A phenylalanine on a strand near the N terminus, flanked by nonpolar and charged helical residues, marks the site considered here on a bacterial RelE/ParE-family toxin.

Target sequence: MKPLSFHPEIAIDIKGSYNWYEKQLEGLGKEFLYELENGFEAIQNFPNAWANYQYDFKRYILNKFPFSIIYKESNEEIFIIVVMHNSRKPNYWADRII

Starting nanobody: EVQLVESGGGLVQPGGSLTLSCAASGFTFNVFLMAWYRQAPGKKRELVAGIILRRYTVYADSVKGRFTISRDNAKNSVYLQMNSLRAEDTAVYYCAADGLYGDGKGDYEYWGQGTLVTVSS

A model of the two together, with the target as the first chain:
């Protein structure tokens, strides 16, 4: 099972969304984190199971929240590049691609 | 209250190695992110490495493959193993932590005082 690696800005993506949901209802941010962690595990276990996306990346869509995890598998790792709201433009994170 | 104390900085030759330690005390909640930042003279503070949700690691591109962040839950400590050091790694290194009850602005809630790393021949 290949290791996950994360773009440095993922921390900002996650914390911003967590705090927003906690402001709406106490505990909702924790549910968001649980779904994210389940998504990371699903991607790690089955990296080829999810839909193709732009720039040769793949997209995992959360079940209960309108968010997606965008990732790419290489020979050495599974790289998580962004956690984004589904309404965002598909390429706003393109500057994270080197 | 949460306190972060860095140690392990010093003078090292290019190509050398150092291990930084960050001892954390006063935790009353789960920490969302523990990270190492660095600031060189005249530059902005930048992320070096972090651990999200106590297990997911992130690295700046400039250190990926050379630096390794790790956590020892029993000692409540976070470490940064720095290998293949270069002159451009010279900076003050700060340990930072952010909790689930932080203000949500993306700034870290707790910072250490810093430890100096100098890479020079």

Nothing here is measured: the structures are predicted, and each effect reflects a computed assessment of the modelled interface. Numbering is sequential along each chain, not by an antibody scheme.

Initially, binder Y56 and V58 in CDR2 rest on target F6, I52 on target A11, and L53 on target L33 and E37. Binder R55, K64 and D98 form salt bridges with target E37/E41, E77 and K15, respectively. Each variant carries edits to the reference, the best nanobody so far.

T57S, V58G and D103F together are predicted to diminish binding sharply. In the reference, V58 covers target F6 and P8, and T57 grazes F6. Glycine would remove that cover, but the variant cannot be placed reliably, so its contacts are unknown.

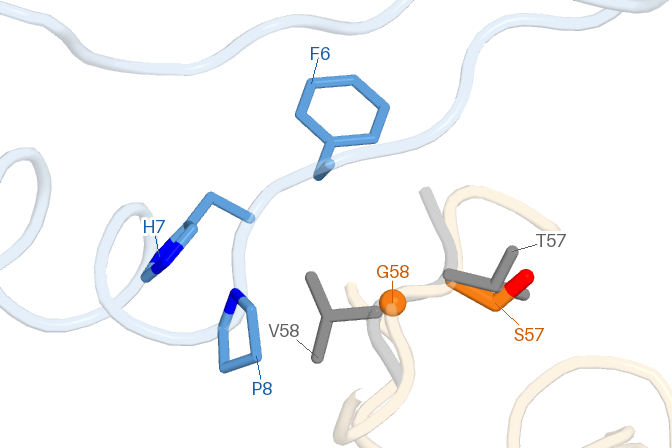
V58G and T57S overlaid on the reference pose, with old side chains gray, new ones orange and target F6, H7 and P8 blue. Dashes in these pictures mark polar contacts in a single prediction; the discussion ignores those that don't recur across predictions.

Pairing I52D with Y101L is also predicted to diminish binding greatly. No dependable pose emerges. Y101 has no steady contact to lose, whereas I52 lies against target A11, where a carboxylate would probably be costly to bury.

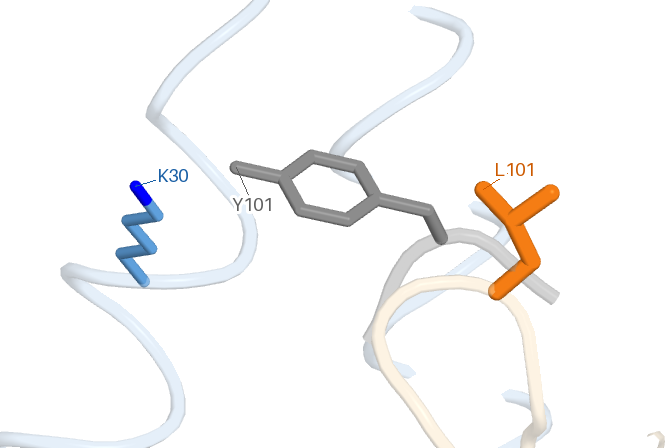
Y101L overlaid on the reference pose, near target K30.

The variant with L53F, Y59W and G102S is predicted to diminish binding. F53 adds target I14 and F40 to the leucine's partners, W59 only brushes the target, and S102 makes no lasting contact. These contacts do not explain the loss.

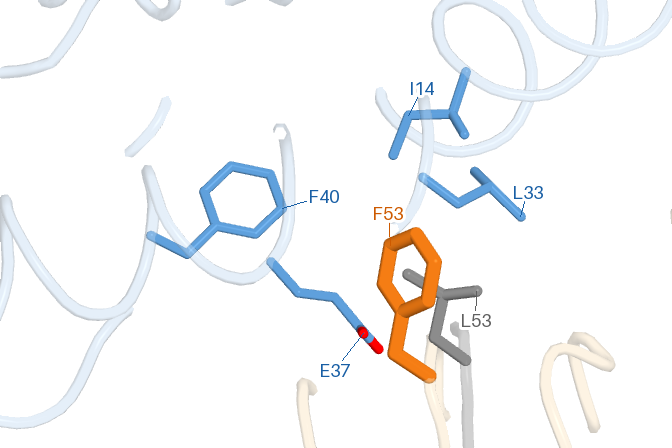
L53F with target I14, L33, E37 and F40.

With I52Y and D107Y, predicted binding diminishes steeply. The edits replace residues that touch target A11 and hydrogen-bond to target K15. Tyrosine at 52 might bury an unpaired hydroxyl, though the pose is too uncertain to tell.

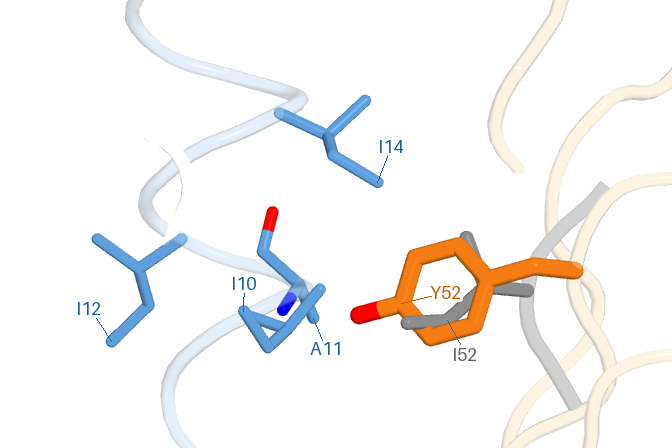
I52Y with target I10, A11, I12 and I14.

I52L, D107P and Y108I are predicted to diminish binding. L52 reaches target F6 and I14 as well as A11, while I108 stays unengaged. P107 lies on target K15, Y18 and N19 but lacks the earlier backbone hydrogen bond to K15, a loss that may outweigh the added packing.

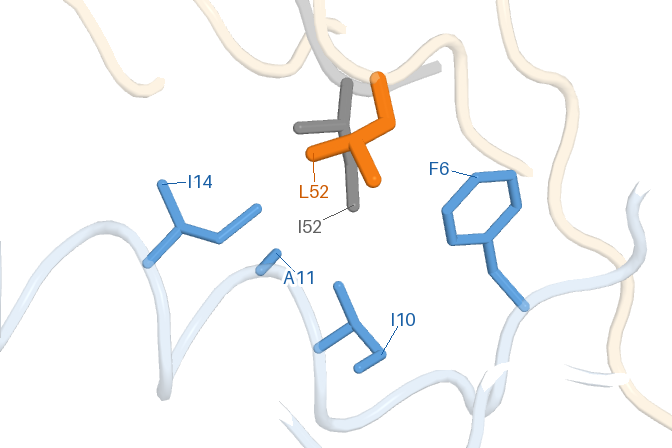
I52L with target F6, I10, A11 and I14.

Binding is predicted to diminish with F32G, V58A and Y59N. A58 still meets target F6 and P8, and N59 remains marginal. G32 gives up the ring's packing on target I14 and K15, and contacts gained elsewhere apparently fail to compensate.

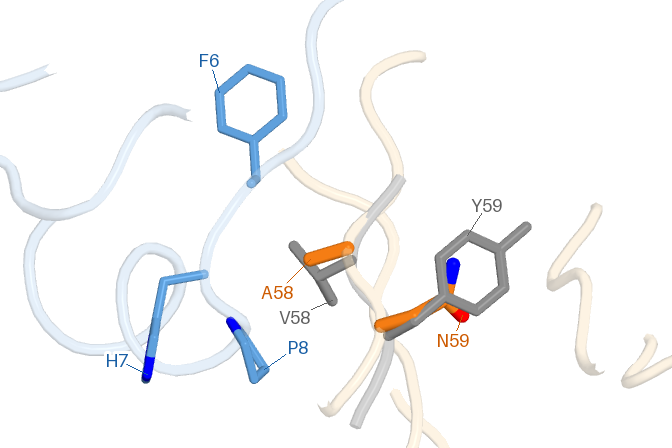
V58A and Y59N with target F6, H7 and P8.

Y101S with G102D is predicted to boost binding, and this variant becomes the reference. Neither old residue engages the target steadily. S101 now makes a backbone hydrogen bond to target Y18, while D102 skims target Y18, E22 and E26. The pair may let CDR3 settle against the helix.

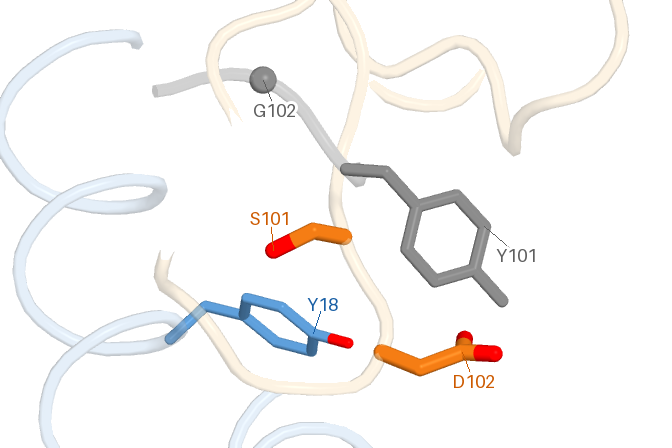
Y101S and G102D near target Y18, with the old binder overlaid on the new pose.

L100K and G104N are predicted to diminish binding substantially. Residue 100 trades packing on target K15 and Y18 for a salt bridge to target E22, and N104 hydrogen-bonds to target E26. The pose shifts and binder K64 loses target S5 and E77, suggesting that the new polar pairs come at the expense of established ones.

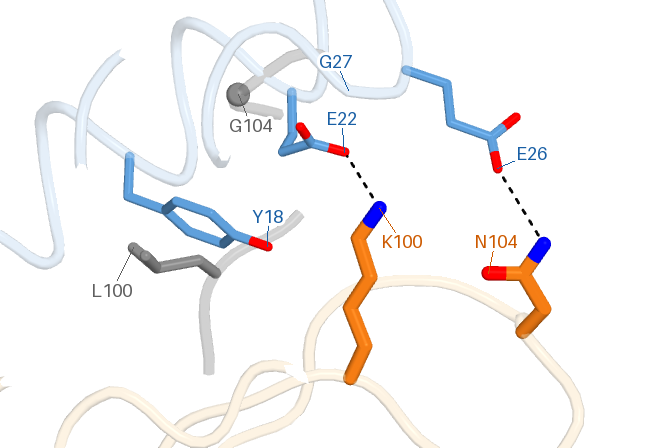
L100K and G104N near target Y18, E22 and E26, with the old binder overlaid on the new pose.

Combining F32Q, I52F, Y56F and D102N is predicted to diminish binding severely. No reliable arrangement is found, so the cause is unresolved. One candidate is the loss of the F32 ring, which spans target A11, I14 and K15 in the reference.

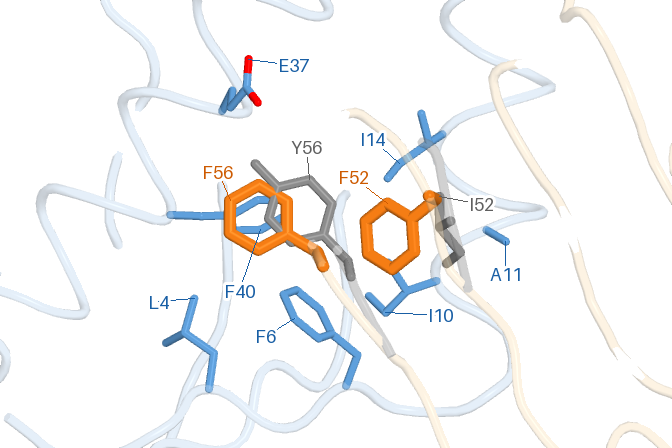
Y56F and I52F with target F6, A11, I14, E37 and F40.

For V58Y with Y59F, the prediction is diminished binding. Y58 retains target F6 and P8 and adds A11, while F59, like the tyrosine before it, scarcely reaches the target. The contacts offer no clear cause.

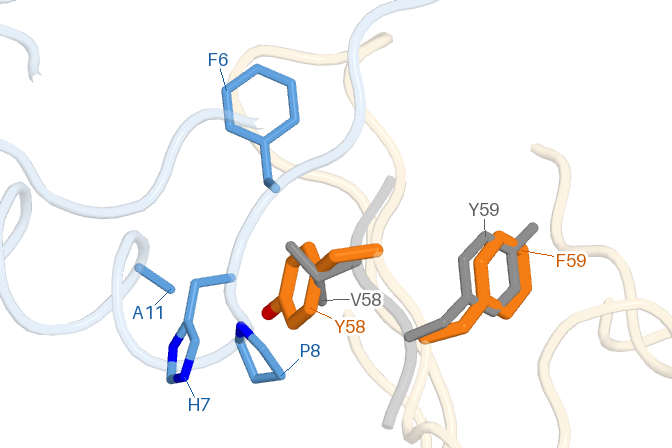
V58Y and Y59F with target F6, H7, P8 and A11.

F32Y, I52F and V58Y are predicted to boost binding, and all three are carried forward. Y32 hydrogen-bonds to the backbone of target A11, which a phenylalanine side chain cannot do. F52 extends from target A11 to F6 and I14, Y58 covers target F6, P8 and A11, and binder T57 gains a main-chain hydrogen bond with target F6. Both I52F and V58Y also occur in unfavorable variants, so their value seems to depend on the accompanying edits.

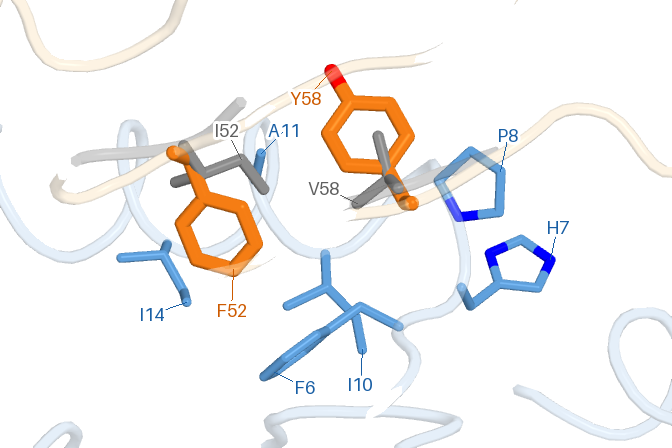
I52F and V58Y with target F6, P8, A11 and I14.

Y58W plus D102Y is predicted to diminish binding heavily. The variant has no trustworthy pose. D102 lacks a steady partner in the reference, whereas Y58 sits on target F6, P8 and A11, where an indole may be too large.

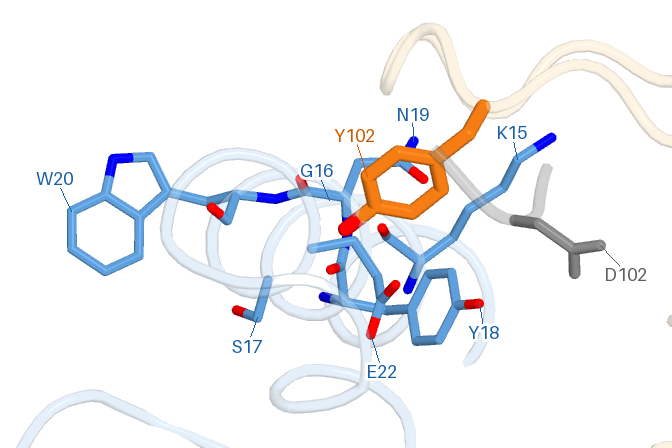
D102Y overlaid on the reference pose, near target K15, Y18, N19 and E22.

Introducing D103Y, G104E and Y108W diminishes predicted binding by a wide margin. From previously peripheral positions, Y103 contacts target N19, E22 and K23, E104 pairs with K23, and W108 grazes target K15. Meanwhile binder Y32 and T57 lose their hydrogen bonds to the target backbone, so the CDR3 gains plausibly disturb the core.

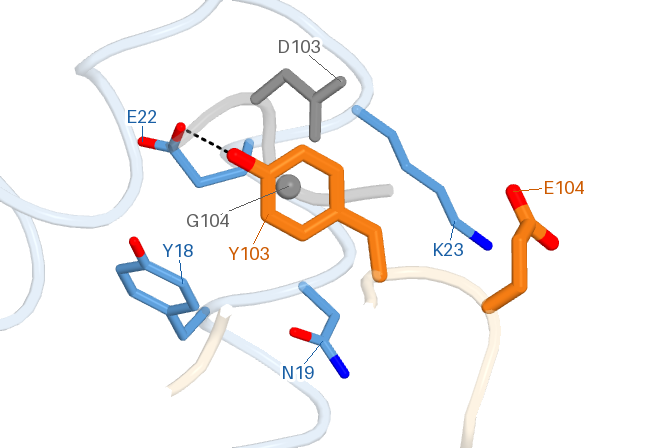
D103Y and G104E near target N19, E22 and K23, with the old binder overlaid on the new pose.

L53F, R55H, D98I and D102Q are predicted to diminish binding drastically. In the reference, R55 pairs with target E41 and D98 with target K15. Mostly neutral histidine and nonpolar isoleucine would probably forfeit both salt bridges, although no convincing pose is available to check.

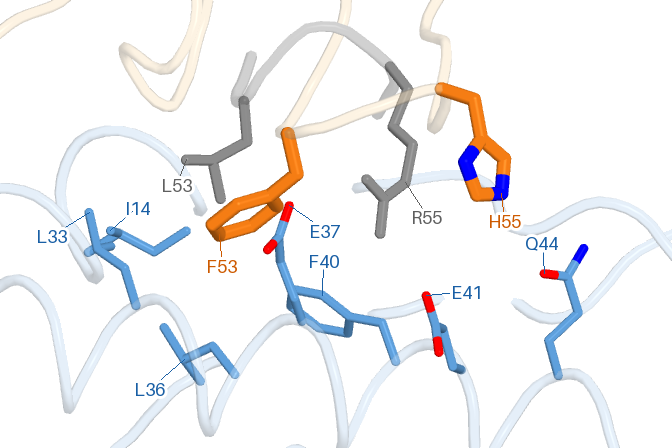
L53F and R55H with target L33, E37, F40 and E41.

Binding is predicted to be boosted by F29D, L33I, Y56W and K105S, which give the new reference. W56 keeps the tyrosine's contacts with target L4, F6 and F40, adds E37 and E41, and hydrogen-bonds to E37. An indole, with its broad face and NH donor, seems suited to this border of nonpolar and acidic surface. Binder I33 newly meets target A11 and I12 and may share the credit; D29 and S105 have no steady partners.

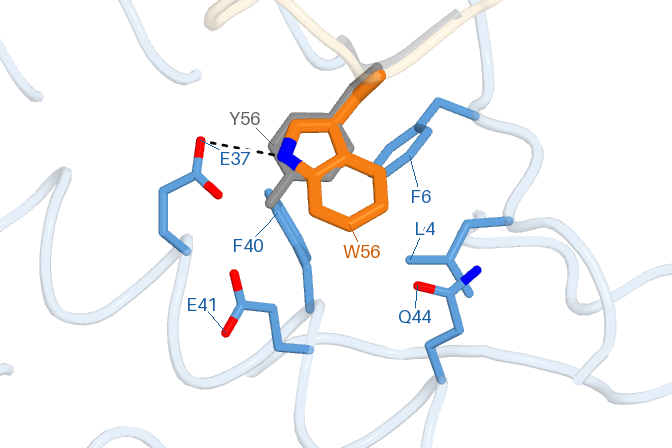
Y56W with target L4, F6, E37, F40 and E41.

Y32L, W56R, T57Y and G99S are predicted to diminish binding greatly. Binder positions 32, 57 and 99 lose their hydrogen bonds to target A11, F6 and K15, respectively. R56 forms a salt bridge with target E37 but leaves L4, F40 and E41. Charge pairing appears a poor substitute for these combined losses.

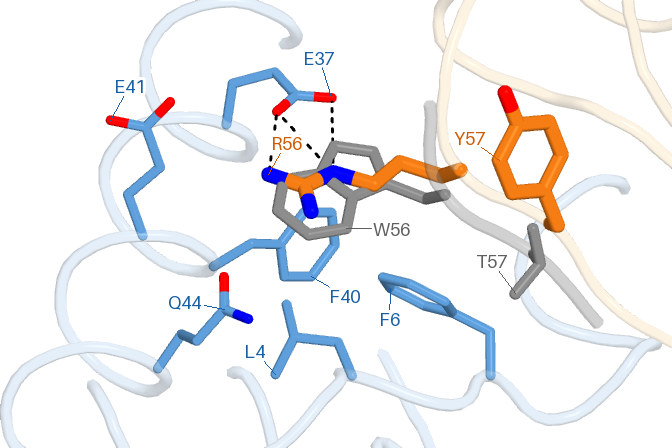
W56R and T57Y with target L4, F6, E37, F40 and E41.

The best design overall carries F29D, F32Y, L33I, I52F, Y56W, V58Y, Y101S, G102D and K105S. Together these edits are predicted to boost binding far above that of the starting nanobody, with a confidently modelled interface.

Final sequence: EVQLVESGGGLVQPGGSLTLSCAASGFTDNVYIMAWYRQAPGKKRELVAGIFLRRWTYYADSVKGRFTISRDNAKNSVYLQMNSLRAEDTAVYYCAADGLSDDGSGDYEYWGQGTLVTVSS

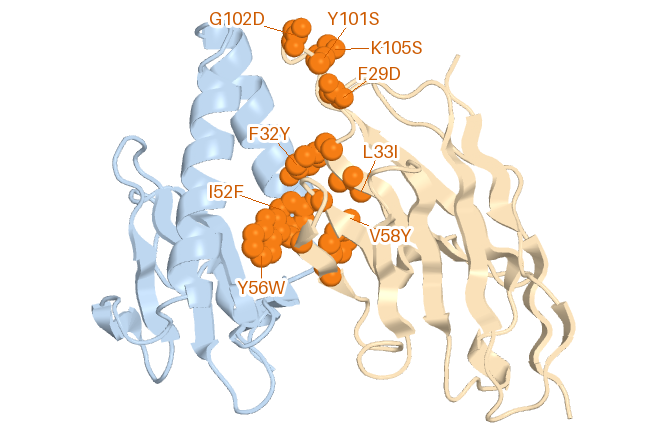
The final complex, with the target pale blue, the binder pale orange and side chains that differ from the start as orange spheres.

The predictions favor a binder that surrounds target F6 with aromatic side chains: phenylalanine at 52, tryptophan at 56 and tyrosine at 58, with the backbone of T57 bonded to the target strand. Beside them, they favor a hydrogen-bonding ring at binder 32 and an aliphatic residue at 33, both against target A11. Around this core, the preferred design keeps leucines at 47, 53 and 100 on target P8, E37 and Y18, and complementary charges at R55, K64 and D98 for target E41, E77 and K15. In CDR3 it retains G99, bonded to target K15, and the S101/D102 pair.

The predictions disfavor combinations that put charge at binder 52, 56 or 100, remove the ring at 32, place a very small residue or tryptophan at 58, or trade core hydrogen bonds for CDR3 contacts near target E22 and K23. Because every variant combines edits, these preferences apply to sets of residues, and added contacts alone do not ensure stronger predicted binding.